Engineer: The starting design is an antibody Fv against a DUF3853 family protein from Bacteroides.

Target: MIGAERIPDDTPLFKLTVGELKTFIESIIPQAPVTKEKKYVYGYKGIAEIFQCSLSKAQSIKMSGAIDKAIIQTGRIIKVDVDLALKLLQK

Starting design: VH: QVQLQQSDAELVKPGASVKISCKASGYDYKDKGSHWAKQKPEQGLEWIGYIDTDDGETKYNEKFKGKATLTADKSSSTAYMQLNSLTSEDSAVYFCKRFVPDHWGQGTTLTVSS VL: DIQMTQSPASLSVSVGETVTITCRASENVNFFVAWYQQKQGKSPQLLVYATYRLADGVPSRFSGSGSGTQYSLKINSLQSEDFGSYYCQHTLDGTMTFGGGTRLEIK

Structure prediction before any mutation:
């Protein structure tokens, strides 16, 4: 999960909020496949992956507000509930 | 529920062109791309390209540039793929796919025969 | 362009067995790997996305794993409805790449 988040790579660790650090750590840990548990993707790259679209389209989807209820944004880090995002866009 | 309906099977001669359609019905999946894939008999899937049905943005597999042209009609929720200069190598089933990952068209069989 | 090399190409197994299908990417694909099932004469259907996540309605006997360039789909306690073809797939910025496929047949 590299390059999808908007925190610059040169940001000193002590400048992150606790929420940003927590979300960053979650974004780099591989998620184990489990049946119906909530699962997350991160950043526009994550959104593009679950919708199999371009990064430009992923930004458009996020900016439209269509999946806002599935987004947990901690500072500059976008965390997306995958199952909810898919349901929201189907309507 | 959303359904993707592709146009009927085509039997054509070498050198011709065809245009395959993919129409969404049911509720509208705004902000979705339309992917296209080729599958020769008893062979795997090969990605052709993508068109954003809302703004017309396209991306193509390099192997299909010049062979395939993707267009879309936003008002009718229909995506199109035109295949040019057909040869027997173009005989395949062609699939469209919209909302990831749940919706594929039923496929359109193209047979190019002398 | 990223290539996905899938193995085995075909596999003959009995109901109740456990099957693993593998997919190797030509470069790091950062967990953005999906798996599809295709029954004869039908369209592909999604099983797994983002390496680990089961699509809605997919039985828990299916699981995905992997990292970097190596990815796998595992089917525990195979059922008669699981026979068909399986494809791995990667998407990068709207560009899709499929593996060569694995045909899973009843022994």
């Amino acid at each position: 999960m590299i390059g999808a988040e908007r925190i610059p790579d040169d940001t000193p660790l002590f400048k992150l909020t606790v929420g940003e650090l927590k979300t960053f750590i979650e974004s780099i840990i591989p998620q184990a496949p489990v049946t119906k548990e909530k699962k997350y993707v991160y950043g526009y790259k994550g959104i593009a992956e679950i919708f199999q679209c371009s990064l430009s389209k992923a930004q458009s989807i996020k900016m439209s507000g269509a999946i806002d209820k599935a987004i947990i944004q901690t500072g500059r880090i976008i965390k997306v509930d995958v199952d909810l995002a898919l349901k929201l866009l189907q309507k | 529920q959303v359904q993707l309906q592709q146009s009927d099977a085509e039997l054509v001669k070498p050198g011709a062109s065809v245009k395959i359609s993919c129409k969404a019905s049911g509720y509208d999946y705004k902000d979705k791309g339309s992917h296209w894939a080729k599958q020769k008999p008893e062979q795997g899937l090969e990605w052709i390209g993508y068109i954003d049905t809302d703004d017309g943005e396209t991306k193509y597999n390099e192997k299909f540039k010049g062979k395939a042209t993707l267009t879309a009609d936003k008002s009718s929720s229909t995506a199109y793929m035109q295949l040019n200069s057909l040869t027997s190598e173009d005989s395949a089933v062609y699939f469209c796919k919209r909302f990831v990952p749940d919706h594929w068209g039923q496929g359109t069989t193209l047979t190019v025969s002398s | 362009d990223i290539q996905m090399t899938q193995s085995p190409a075909s596999l003959s197994v009995s109901v109740g067995e456990t099957v693993t299908i593998t997919c190797r990417a030509s470069e790091n694909v950062n967990f953005f790997v999906a798996w599809y099932q295709q029954k004869q004469g039908k369209s592909p259907q999604l099983l797994v996305y983002a390496t680990y996540r089961l699509a809605d309605g997919v039985p828990s006997r299916f699981s995905g794993s992997g990292s970097g360039t190596q990815y796998s789909l595992k089917i525990n306690s195979l059922q008669s409805e699981d026979f068909g073809s399986y494809y791995c797939q990667h998407t990068l910025d709207g560009t899709m790449t499929f593996g060569g496929g694995t045909r899973l047949e009843i022994k």

How does it sit?

Analyst: All structures and binding effects here are computed predictions, not measurements. Numbering runs sequentially along each chain.

The Fv gathers around the target's Q52–S54 loop. Heavy-chain H35 and light-chain Y36 and Q89 hydrogen-bond to Q52, light-chain G94 to C53, and heavy-chain E57 to S54. Heavy-chain F99 and V100 rest against target F51, while heavy-chain D52 forms a salt bridge with target K57.

Engineer: What does light-chain D56N do?

Analyst: It is predicted to be neutral. Neither aspartate nor asparagine keeps contact with the target, so the starting design stays.

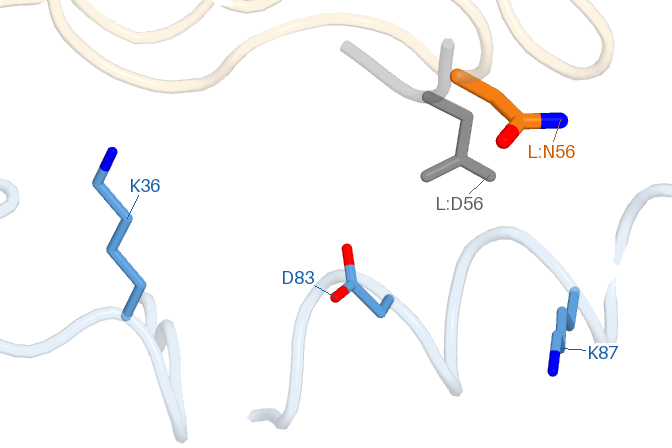
Light-chain D56N, with the old side chain gray, the new one orange, and target K36, D83 and K87 blue. Each close-up shows one of several predicted models, with close polar atoms joined by dashes; the text counts only contacts that most of the models share.

Engineer: And heavy-chain Y29R+Y50R?

Analyst: This variant is predicted to be deleterious. Y29 grazes target L89 and Y50 lies against target C53; with the arginines, the binder cannot be reliably placed. Lost aromatic packing may matter, but either substitution could be responsible.

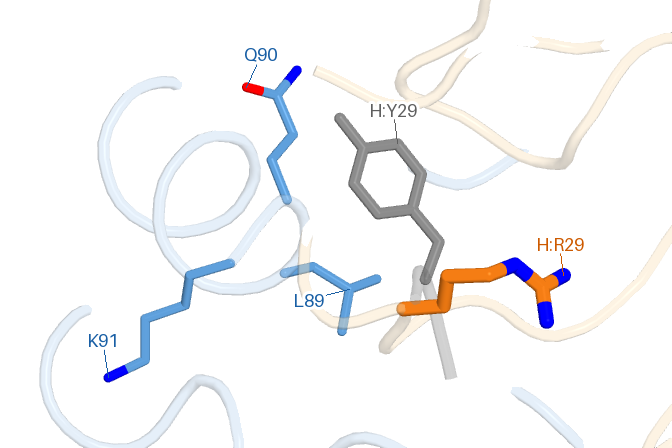
Heavy-chain Y29R overlaid on the earlier pose, with target L89, Q90 and K91.

Engineer: What about heavy-chain Y27E?

Analyst: The prediction is neutral, and it is not kept. Glutamate gives up the tyrosine's contact with target K91, while light-chain M96 gains one with target Q52. The ring appears dispensable.

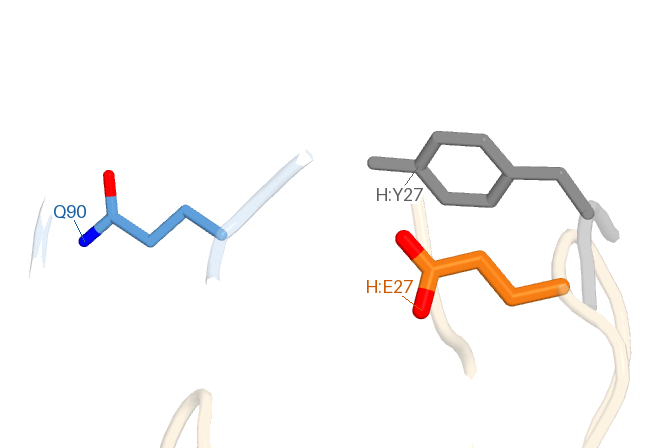
Heavy-chain Y27E near target Q90, with the old binder overlaid on the new pose.

Engineer: Heavy-chain K59G?

Analyst: It is predicted to be harmless, with no gain to keep. Lysine only brushes target S54, so glycine has little to lose. Light-chain M96 again meets target Q52.

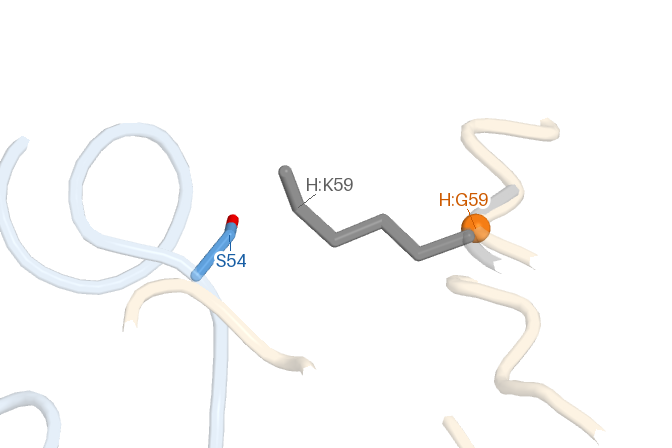
Heavy-chain K59G beside target S54.

Engineer: How does light-chain D93W fare?

Analyst: It is predicted to be harmful. D93 touches target L55 and hydrogen-bonds to its backbone, whereas the variant has no dependable pose. Aspartate can accept a bond from a backbone NH, which tryptophan's side chain cannot, and that may explain the loss.

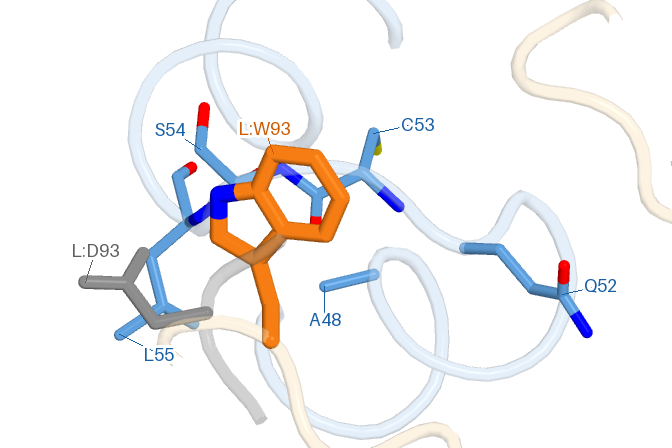
Light-chain D93W overlaid on the earlier pose, with target A48 and Q52–L55.

Engineer: And light-chain F32K?

Analyst: A deleterious effect is predicted. Phenylalanine lies against target E49. Lysine could in principle pair with that glutamate, yet the pose becomes uncertain, suggesting that the ring's broad surface matters more than opposite charge.

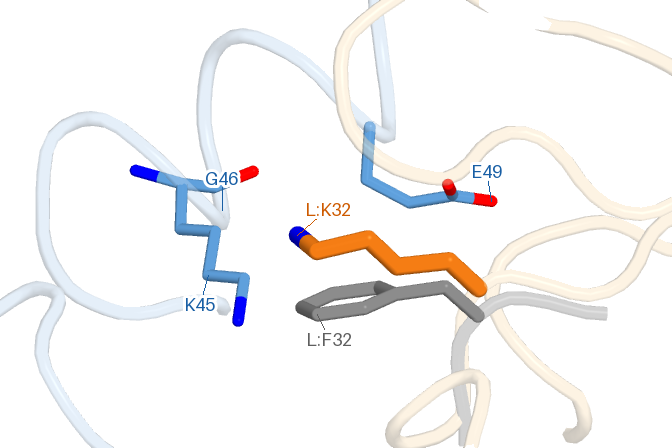
Light-chain F32K overlaid on the earlier pose, with target K45, G46 and E49.

Engineer: What of heavy-chain Y29S + light-chain D93G?

Analyst: Together they are predicted to be harmful. The side chains that graze target L89 and bond to target L55 are both replaced, and no clear pose emerges. Their effects cannot be separated.

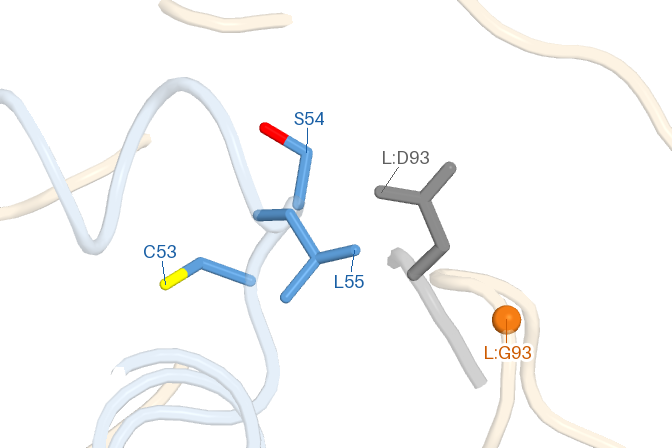
Light-chain D93G overlaid on the earlier pose, with target C53, S54 and L55.

Engineer: And heavy-chain D52T + light-chain D93G?

Analyst: This pair is also predicted to be deleterious, leaving the placement unresolved. Threonine lacks the charge for the salt bridge to target K57, and glycine has no side chain to bond to target L55. Either loss could contribute.

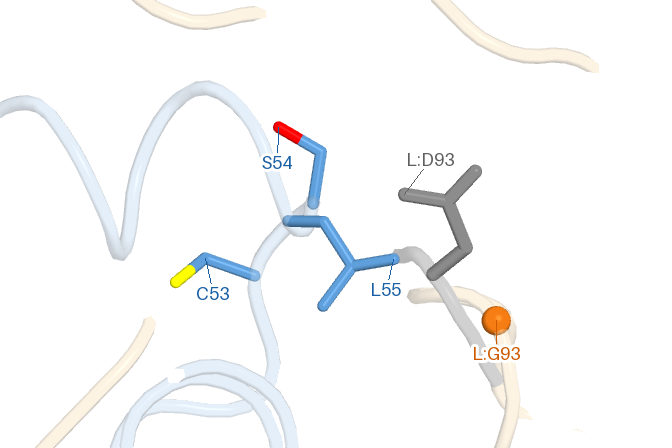
Target C53, S54 and L55 beside light-chain D93G, overlaid on the earlier pose.

Engineer: Heavy-chain Y29F+V100S?

Analyst: The variant is predicted to be harmful, so the start remains the best design so far. Y29 skims target L89 and V100 meets target F51; their replacements cannot be placed with confidence. Polar serine may suit F51 poorly, though that substitution is not isolated.

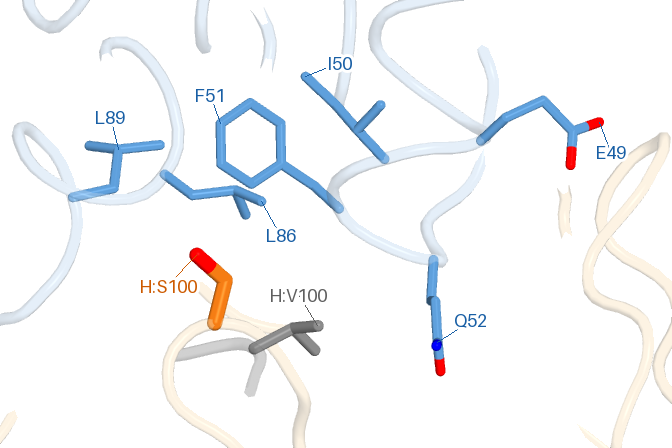
Heavy-chain V100S with target E49–Q52, L86 and L89.

Engineer: What happens with heavy-chain Y29I+K30I?

Analyst: It is predicted to be beneficial and becomes the best design so far. Position 29 loses its faint contact with target L89, while position 30, previously unengaged, just reaches target K57. Heavy-chain Y50 adds packing against target S54. These small shifts do not clearly explain the gain or single out either substitution.

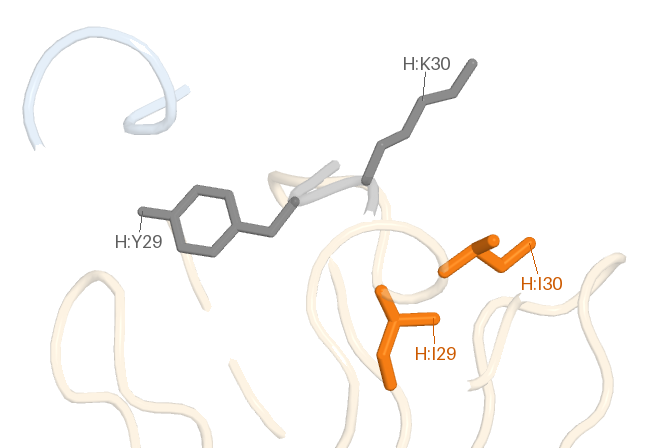
Heavy-chain Y29I+K30I, with the old binder overlaid on the new pose.

Engineer: From there, heavy-chain K32F+V100M?

Analyst: That is predicted to be strongly deleterious and is dropped. K32 hydrogen-bonds to the backbone of target L89, and V100 nestles against target F51 and L86. The variant has no trustworthy pose; the bulkier side chains may crowd this patch.

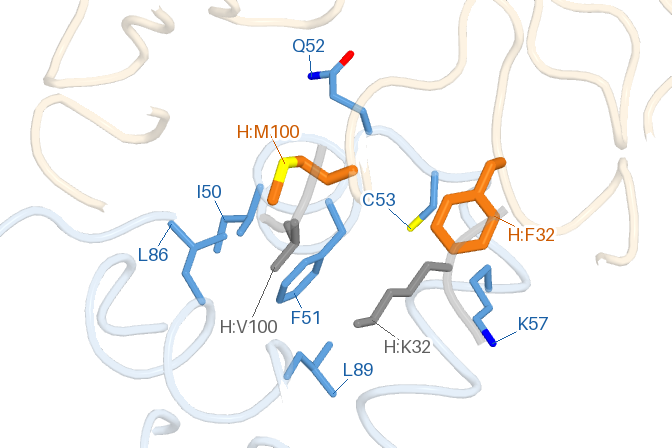
Heavy-chain K32F+V100M with target residues including F51, K57, L86 and L89.

Engineer: And heavy-chain K32L alone?

Analyst: This substitution is predicted to be helpful and is carried forward. Lysine's backbone bond to target L89 gives way to leucine packing against target F51, I61 and L89, a hydrophobic patch that plausibly prefers a nonpolar partner. Elsewhere, light-chain R53 gains contact with target E37, and heavy-chain Y50 leaves target S54.

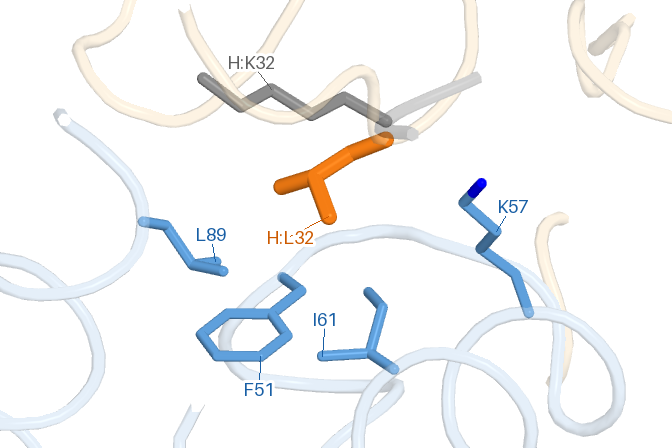
Heavy-chain K32L with target F51, K57, I61 and L89.

Engineer: Light-chain F31I?

Analyst: It is predicted to be neutral and is not retained. Both side chains lean on target K38, so either nonpolar shape seems adequate.

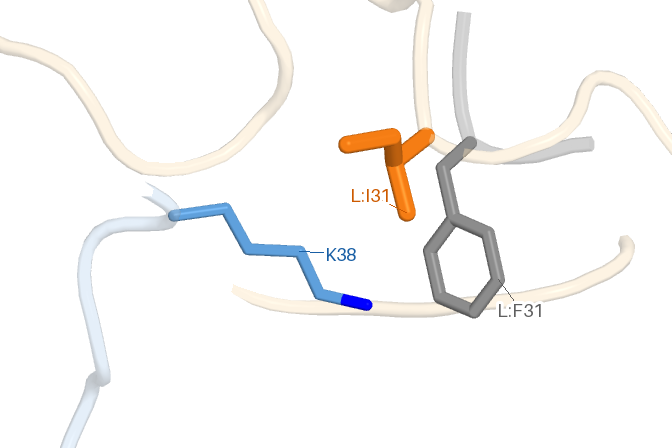
Light-chain F31I beside target K38.

Engineer: What about heavy-chain I29Y + light-chain Y52D?

Analyst: The pair is predicted to be beneficial, giving a new best design so far. Where isoleucine touches target Q90, the restored tyrosine covers both L89 and Q90. Light-chain position 52 trades packing against target K36 and E37 for a salt bridge with K39; an acid plausibly suits this lysine-rich loop.

Light-chain A50 and R53 also gain hydrogen bonds to target K39 and E37, respectively. Heavy-chain L32, K97 and V100 lose their respective contacts with target I61, Q52 and L86. Neither substitution can take sole credit.

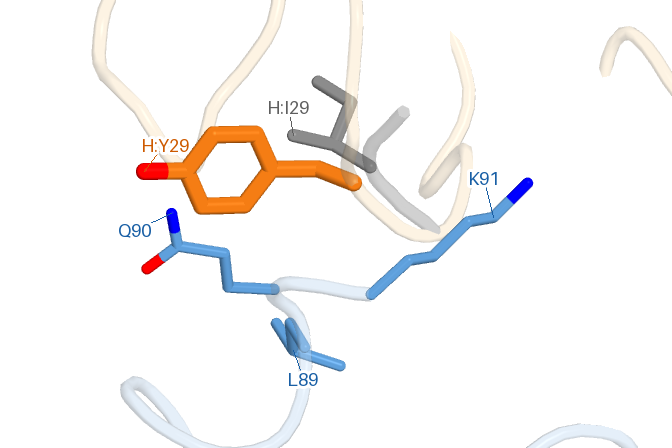
Heavy-chain I29Y with target L89, Q90 and K91.

Engineer: Light-chain V29I?

Analyst: It is predicted to be harmless but no improvement, so valine stays. Neither residue steadily engages the target.

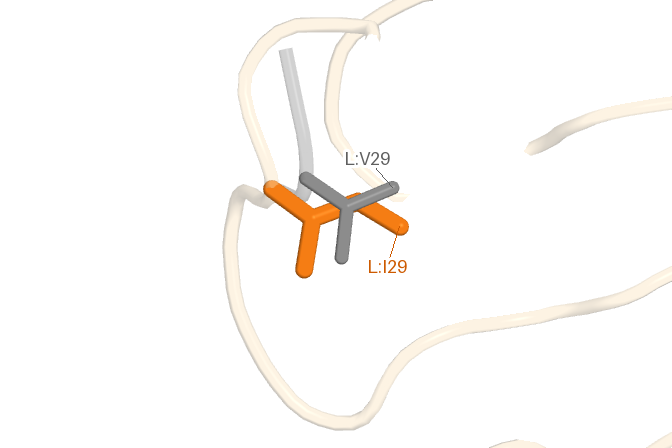
Light-chain V29I, with no target residue close enough to draw.

Engineer: And light-chain F31I+L92F?

Analyst: The predicted effect is neutral, and neither is kept. F31 rests on target K39 and V41, whereas isoleucine only grazes K39. Position 92 goes from brushing target K45 and E49 to packing against K45, with a backbone hydrogen bond to E49. Gains and losses may offset each other, although added bonds from heavy-chain K97 and light-chain Y36 to target Q52 bring no evident benefit.

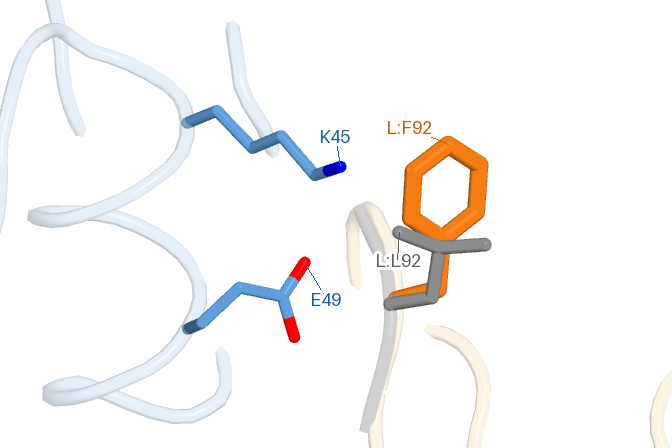
Light-chain L92F with target K45 and E49.

Engineer: Which design is best overall?

Analyst: The one carrying heavy-chain K30I+K32L and light-chain Y52D, with heavy-chain Y29 restored. It is predicted to be far better than the start, with a confidently modelled interface.

Final design: VH: QVQLQQSDAELVKPGASVKISCKASGYDYIDLGSHWAKQKPEQGLEWIGYIDTDDGETKYNEKFKGKATLTADKSSSTAYMQLNSLTSEDSAVYFCKRFVPDHWGQGTTLTVSS VL: DIQMTQSPASLSVSVGETVTITCRASENVNFFVAWYQQKQGKSPQLLVYATDRLADGVPSRFSGSGSGTQYSLKINSLQSEDFGSYYCQHTLDGTMTFGGGTRLEIK

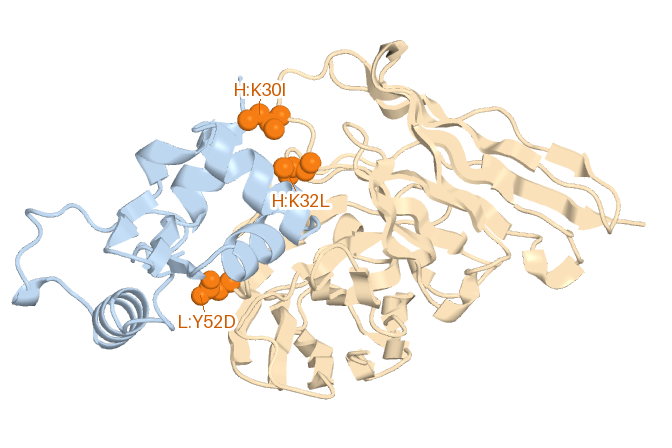
The final complex, with the target pale blue, the binder pale orange, and side chains that differ from the start as orange spheres.

Engineer: What does this target want from a binder?

Analyst: The predictions favor hydrogen bonds along target Q52–L55, supplied by heavy-chain H35 and E57 and light-chain Q89, D93 and G94. Beside these, they favor nonpolar cover over target F51, I61 and L89, from heavy-chain Y29, I30, L32, F99 and V100, and a ring at light-chain 32 against target V41, E49 and I50.

Complementary charges complete the modelled interface: heavy-chain D52 and D54 pair with target K57, light-chain D52 with target K39, and light-chain R53 with target D83.

They argue against light-chain F32K and against replacing light-chain D93. Heavy-chain Y50R, D52T, K32F, V100S and V100M also look risky, though each appears only alongside another substitution.